# Side-chain replacements in a minibinder against LipB

Target, lipoyl(octanoyl) transferase LipB from Buchnera aphidicola (possibly one domain of it): MNIIVRHLGLFPWSVTAAQMEKFTKNRNKNTIDELWLVEHYPIFTYGVSENSYSMPNIKNIPVVPSSRGGKITYHGPGQLIIYFLLDLRRKNIRFYELVKKIEIVIIHLLKDLKISSHLINGWPGVYVKKKKFVPWVFG

Starting design, a minibinder of 74 residues: MSRRRLKHIRIDIDPDSPDRTGEIEALFETPDGRLEERSLRFHLEDLPPALLEIVARAKDEGSYFNVEVIIRRR

The site centres on a target strand, with which the binder's fourth strand pairs. Binder V67, V69, I71 and R73 make backbone hydrogen bonds to target F84, I82, L80 and G78, respectively. The binder's helix lies against a largely hydrophobic target surface formed by F95, Y96, V99, I102 and I106. Its first three strands meet a more polar region that includes target S49, R68, K71 and T73.

Nothing here has been tested at the bench: all structures and all changes in binding are computed. Each candidate is made from the best design so far, the incumbent, and compared with it. Replacement positions always refer to the binder.

1. V to M at position 55, in the helix, comes out far ahead in the prediction. Both side chains rest against target F95, so the contacts alone do not explain the gain. Methionine is longer, more flexible and better suited to a helix than beta-branched valine, and it may fit the aromatic ring more closely. This candidate becomes the incumbent.

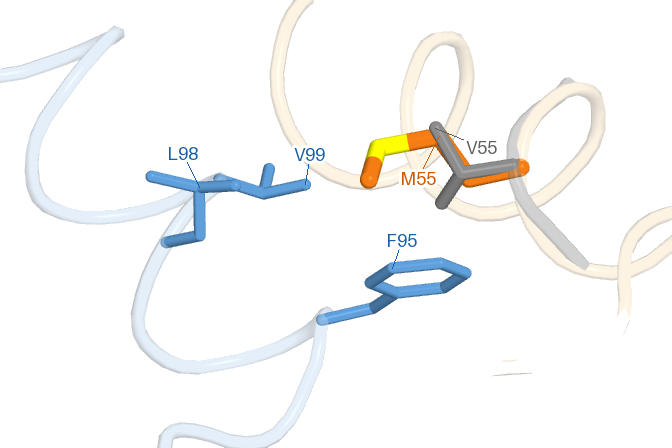
V to M at position 55, with the old side chain in gray, the new one in orange and target F95, L98 and V99 in blue. Each close-up shows one of several predicted models, with close polar atoms joined by dashes; some don't hold up in repeat predictions, and the text doesn't count them.

2. V to I at position 67, in the fourth strand, finishes about level in the prediction. Isoleucine keeps the backbone pairing and side-chain contact with target F84 but loses target I102, and binder R10 no longer lies against target T73. The extra carbon seems tolerated without being useful, and V67 stays.

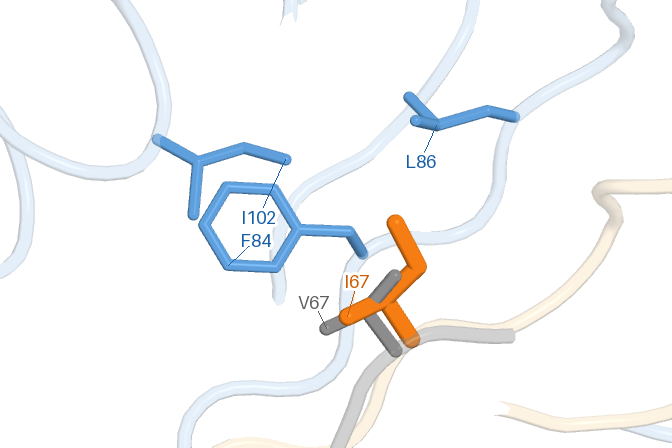
V to I at position 67, with target F84, L86 and I102.

3. V to W at position 69, also in the fourth strand, gives a far poorer predicted binder. Valine pairs with the backbone of target I82 and sits among target I82, F84 and I106. With tryptophan, the binder cannot be placed reliably on the target. The likely reason is that the large ring does not fit where the strands meet.

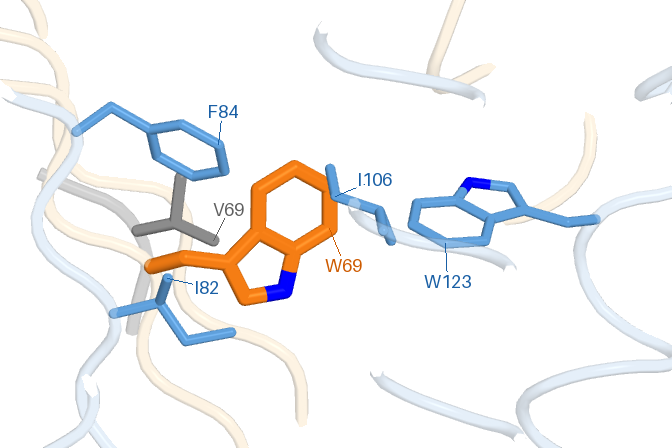
V to W at position 69, with target I82, F84, I106 and W123.

4. Y to D at position 64, in the loop before the fourth strand, gives a far better predicted binder. Tyrosine lies against target T24, R27 and D87. Aspartate instead forms a salt bridge with R27 and hydrogen bonds to the target backbone at L88 and R89. Binder L6 also gains contact with target F95, and binder D60 with target R94. These gains appear to outweigh the nearby negative charge of target D87 and the loss of backbone hydrogen bonds from binder S63 and F65. D64 is carried forward.

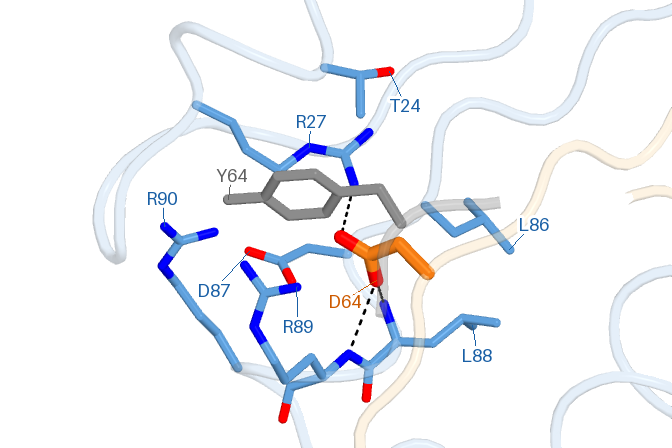
Y to D at position 64, with target residues including T24, R27, D87, L88 and R89.

5. With L to M at position 51, in the helix, the candidate comes out behind in the prediction. Either residue touches target V99 and I102, and binder R20 and E25 even gain contacts, so the contacts offer no clear cause. Leucine's shape may simply match this spot better.

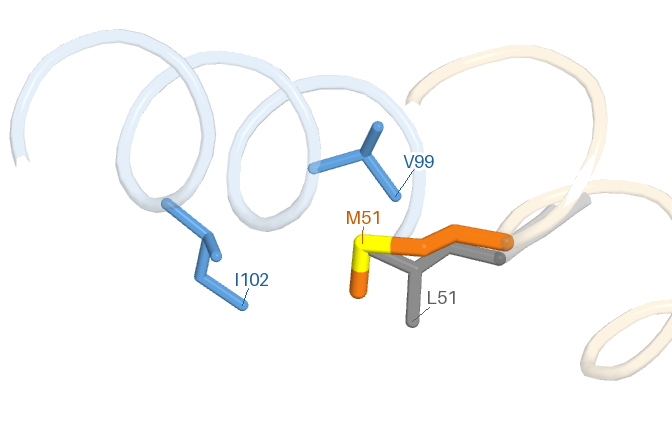
L to M at position 51, with target V99 and I102.

6. This candidate combines three loop replacements: P to A at position 15, S to D at position 17 and D to E at position 60. It comes out ahead in the prediction. Position 15 only grazes the target before and after, and position 17 has no lasting contact. Glutamate, like aspartate, lies against target R94 and F95, with a salt bridge to the first and a hydrogen bond to the backbone of the second, though the bond from its own backbone to R94 is gone. Binder S63 now reaches target F95, and binder I71 reaches target L113. No single replacement can be credited, and all three pass into the incumbent.

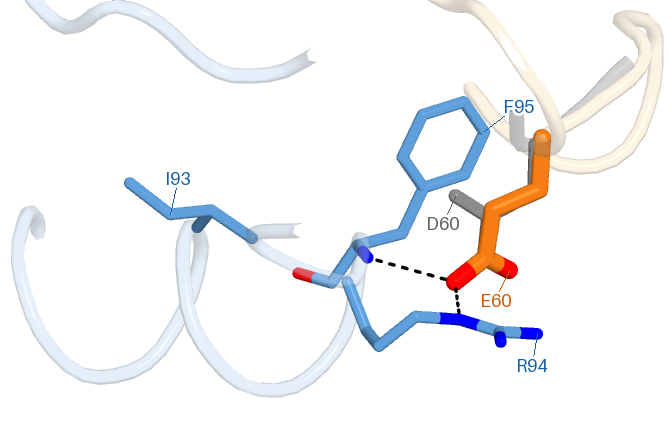
D to E at position 60, with target I93, R94 and F95.

7. V to M at position 69 makes a poorer predicted binder. Methionine retains the strand pairing and the contacts with target I82, F84 and I106, but the binder shifts on the target. New contacts form elsewhere, while binder R10 leaves target R68, binder I13 leaves target I106 and binder E23 loses its salt bridge to target K71. Taken with the tryptophan result, this suggests little room beyond what valine fills.

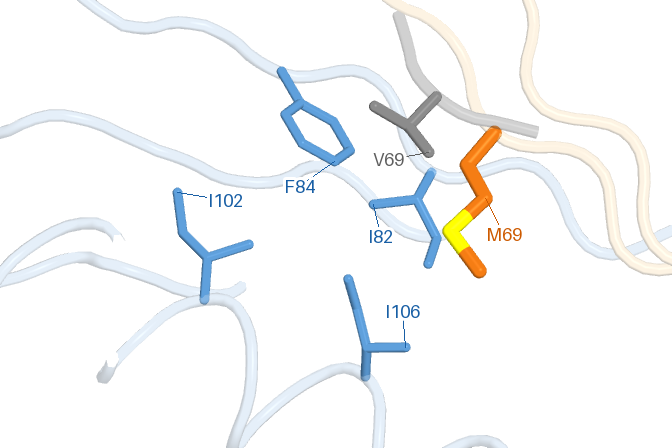
V to M at position 69, with target I82, F84, I102 and I106.

8. H to N at position 8, I to G at position 11 and E to A at position 60 together fall far behind in the prediction. In the incumbent, H8 rests on target R68, I11 brushes target I102 and I106, and E60 engages target R94 and F95. The candidate yields no dependable model of the complex. Glycine may destabilize the first strand, and alanine cannot form a salt bridge, but this candidate cannot separate the effects.

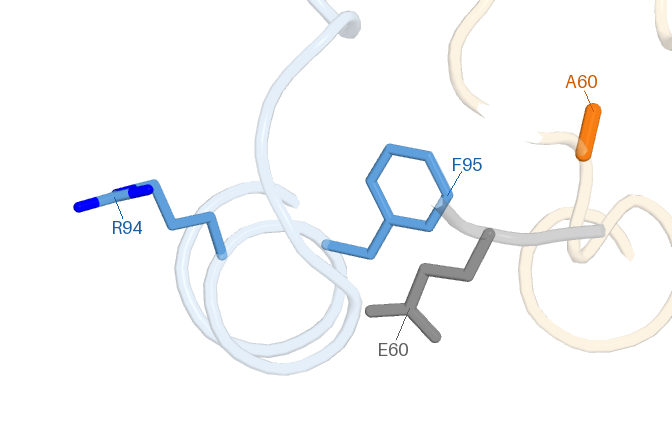
E to A at position 60, with target R94 and F95.

9. E to A at position 60, made alone, comes out far behind in the prediction. Alanine still touches target F95 but loses the hydrogen bond to its backbone and the salt bridge to target R94. Binder S63 and F65 also come away from F95, and binder M55 from target V99. The carboxylate appears to anchor this whole region, and its removal could account for much of the preceding result.

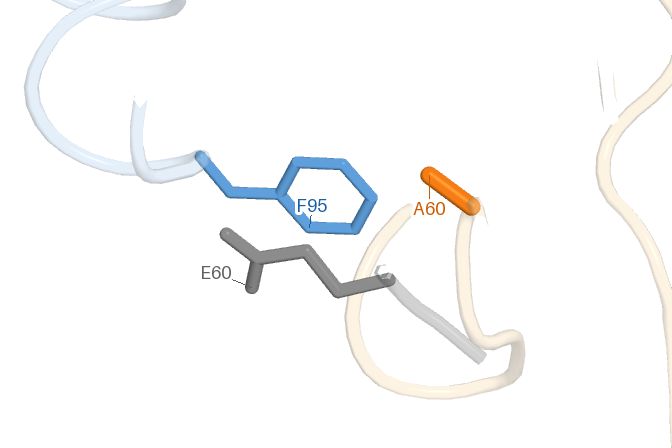
E to A at position 60, with target F95 and the old binder laid onto the new pose.

10. L to I at position 6, in the first strand, yields a poorer predicted binder. Both isomers contact target F95. Binder N66 gains target L85, but binder M55 loses target V99 and binder I71 loses target L113. Moving the branch closer to the backbone may disturb the surrounding packing.

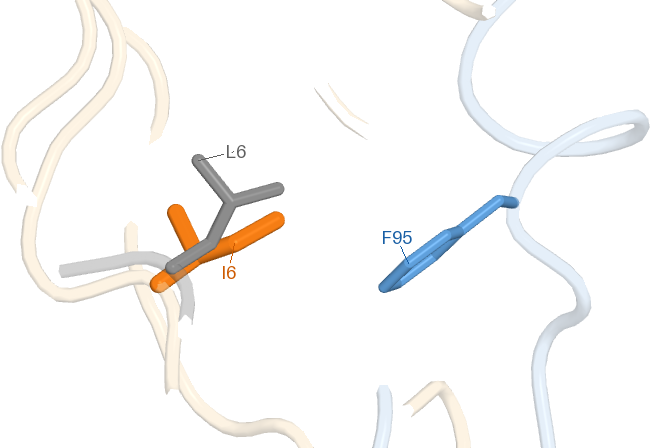
L to I at position 6, with target F95.

11. The candidate with E to A at position 25, L to M at position 44 and K to L at position 59 is a far poorer predicted binder. All three original residues, one in the second strand and two in loops, meet the target only lightly. Afterwards A25 and L59 have no stable contact, and M44 skims target I106 and L110. The damage may be indirect, since binder E60 loses its salt bridge to target R94 and binder R10 its packing against target T73. Which replacement is responsible is unresolved.

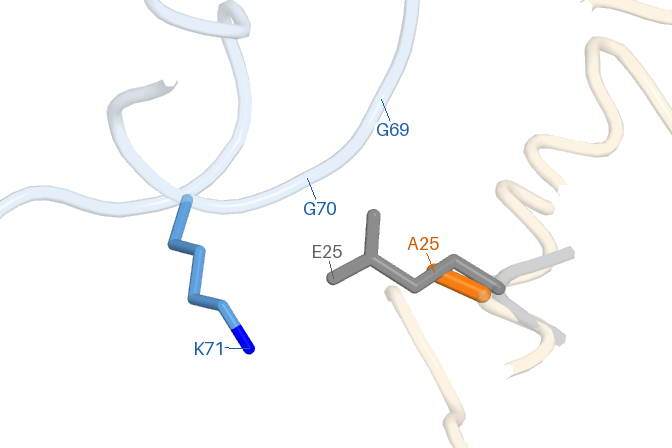
E to A at position 25, with target G69, G70 and K71.

12. L to F at position 6 lands far behind in the prediction. Leucine touches target F95, whereas phenylalanine finds no consistent partner on the target. Binder K59 moves against F95, binder M55 trades target V99 for L88 and L98, and the salt bridge from binder E60 to target R94 disappears. The bulkier ring seems to rearrange the cluster around F95.

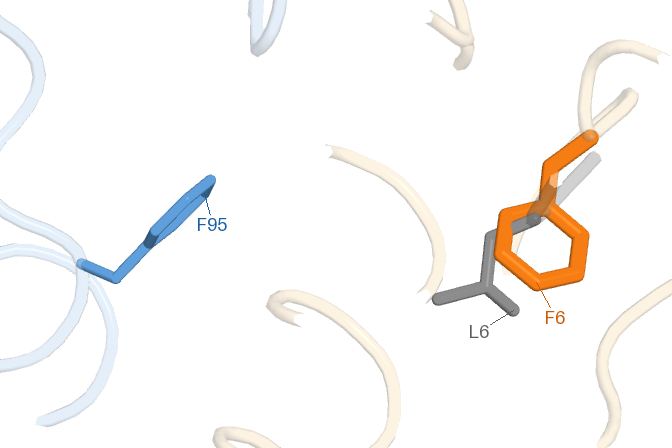
L to F at position 6, with target F95.

13. E to N at position 60 produces a far poorer predicted binder. Asparagine holds none of glutamate's contacts with target R94 and F95, and binder M55, S63 and I71 lose packing as well. Since aspartate and glutamate both form the salt bridge while alanine and asparagine both fare badly, the position probably needs a negative charge.

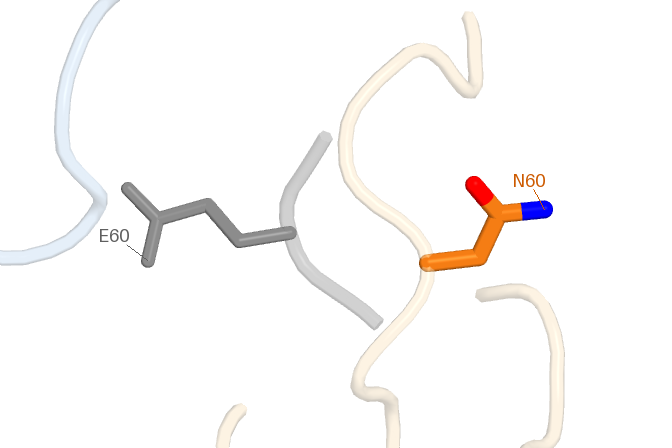
E to N at position 60, with the old binder laid onto the new pose.

14. L to R at position 6 puts the candidate far behind in the prediction. Arginine leaves target F95 and only grazes target S67. Despite some new packing elsewhere, the polar region loosens: binder R10, E23 and E37 lose contacts with target R68, K71 and G69, respectively. A long, charged side chain is probably a poor substitute for leucine beside an aromatic ring.

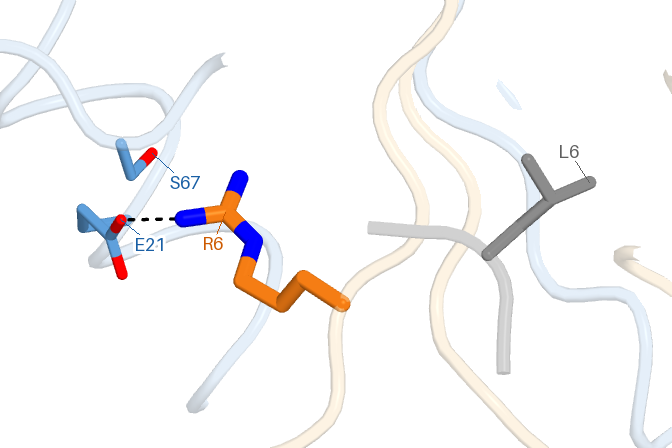
L to R at position 6, with target E21 and S67 and the old binder laid onto the new pose.

15. S to T at position 63, in the loop after the helix, comes out behind in the prediction. Serine sits against target F95, while threonine has only glancing contact with target L88 and R89. The added methyl group may not suit the loop's close approach to F95, and a new contact between binder I11 and target I106 does not make up the difference.

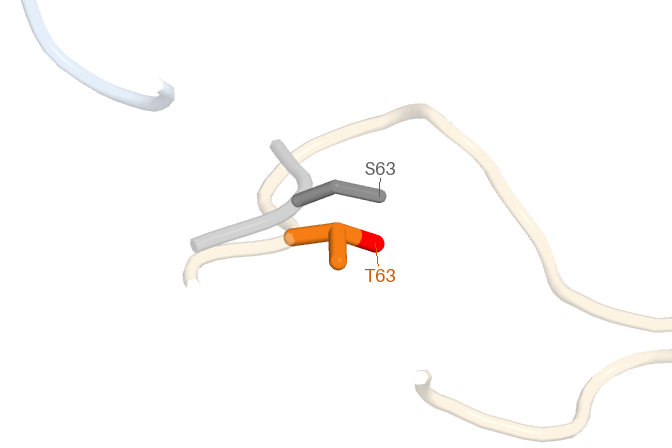
S to T at position 63, with the old binder laid onto the new pose.

16. L to I at position 51 results in a far poorer predicted binder. Leucine spans target V99 and I102, but isoleucine reaches only V99. Binder E60 also loses its salt bridge to target R94, and binder R10 its packing against target R68. As methionine falls short too, shape seems to matter here beyond hydrophobicity.

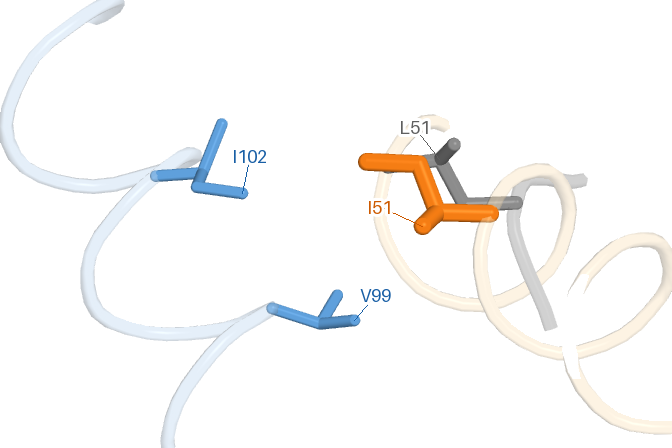
L to I at position 51, with target V99 and I102.

17. M to V at position 55, which restores the starting residue, comes out behind in the prediction. In this incumbent, methionine touches both target F95 and V99, and valine keeps only F95. Binder E23, L52 and I71 also lose contacts. The direction agrees with the first candidate, though the difference is smaller, and suggests that methionine's reach is useful.

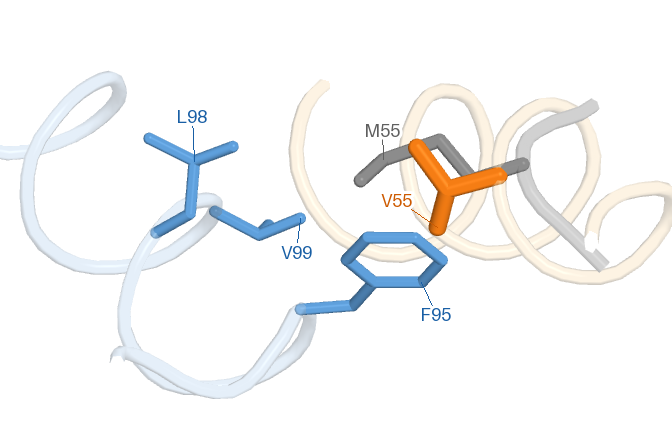
M to V at position 55, with target F95, L98 and V99.

18. I to R at position 13, A to Y at position 15 and R to Q at position 73 together give a far poorer predicted binder. In the incumbent, I13 lies against target I106, A15 brushes target L110, and R73 pairs with the backbone of target G78 while touching target L113. The candidate has no reliable placement on the target. A charge beside hydrophobic I106 is a plausible cause, but none of these replacements is tried alone.

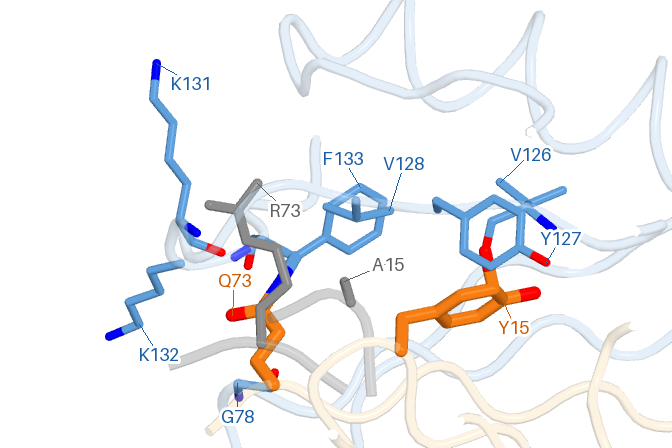
R to Q at position 73 and A to Y at position 15, with target residues including G78, V126, Y127 and F133.

The best design overall is candidate 6, a far better predicted binder than the start. It carries V to M at position 55, Y to D at position 64, P to A at position 15, S to D at position 17 and D to E at position 60, and its interface is modelled with confidence.

Final design: MSRRRLKHIRIDIDADDPDRTGEIEALFETPDGRLEERSLRFHLEDLPPALLEIMARAKEEGSDFNVEVIIRRR

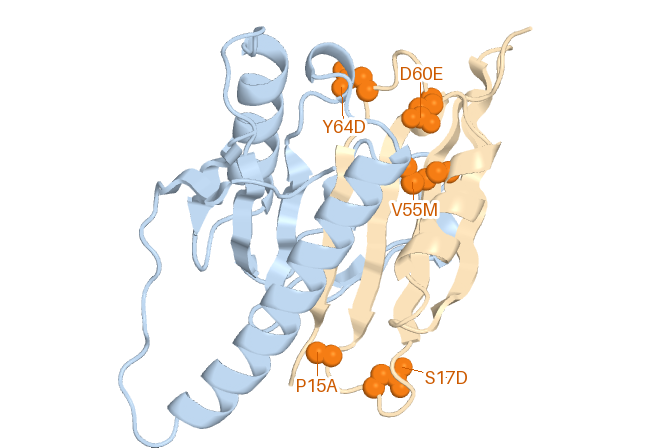
The final complex, with the target in pale blue, the binder in pale orange and the side chains that differ from the start as orange spheres.

The predictions favor a binder that pairs a strand with the target from G78 to F84 and lays compact hydrophobic side chains along it. Binder position 67 accepts valine or isoleucine, while position 69 prefers valine to the larger methionine and tryptophan. Around target F95, V99 and I102, they favor particular shapes on the binder: methionine at 55, leucine at 6 and 51, and a small serine at 63.

They also favor acidic residues in the loop after the binder's helix. A carboxylate at 60 engages target R94 and the backbone of target F95. Aspartate at 64 does far better than tyrosine, although its salt bridge to target R27 is not among the steady contacts of the final model, so the reason is less certain. The replacements to avoid, on these predictions, are neutral residues at 60, added bulk at 69, an aromatic or positive side chain at 6, and seemingly conservative beta-branched residues at 6, 51, 55 and 63.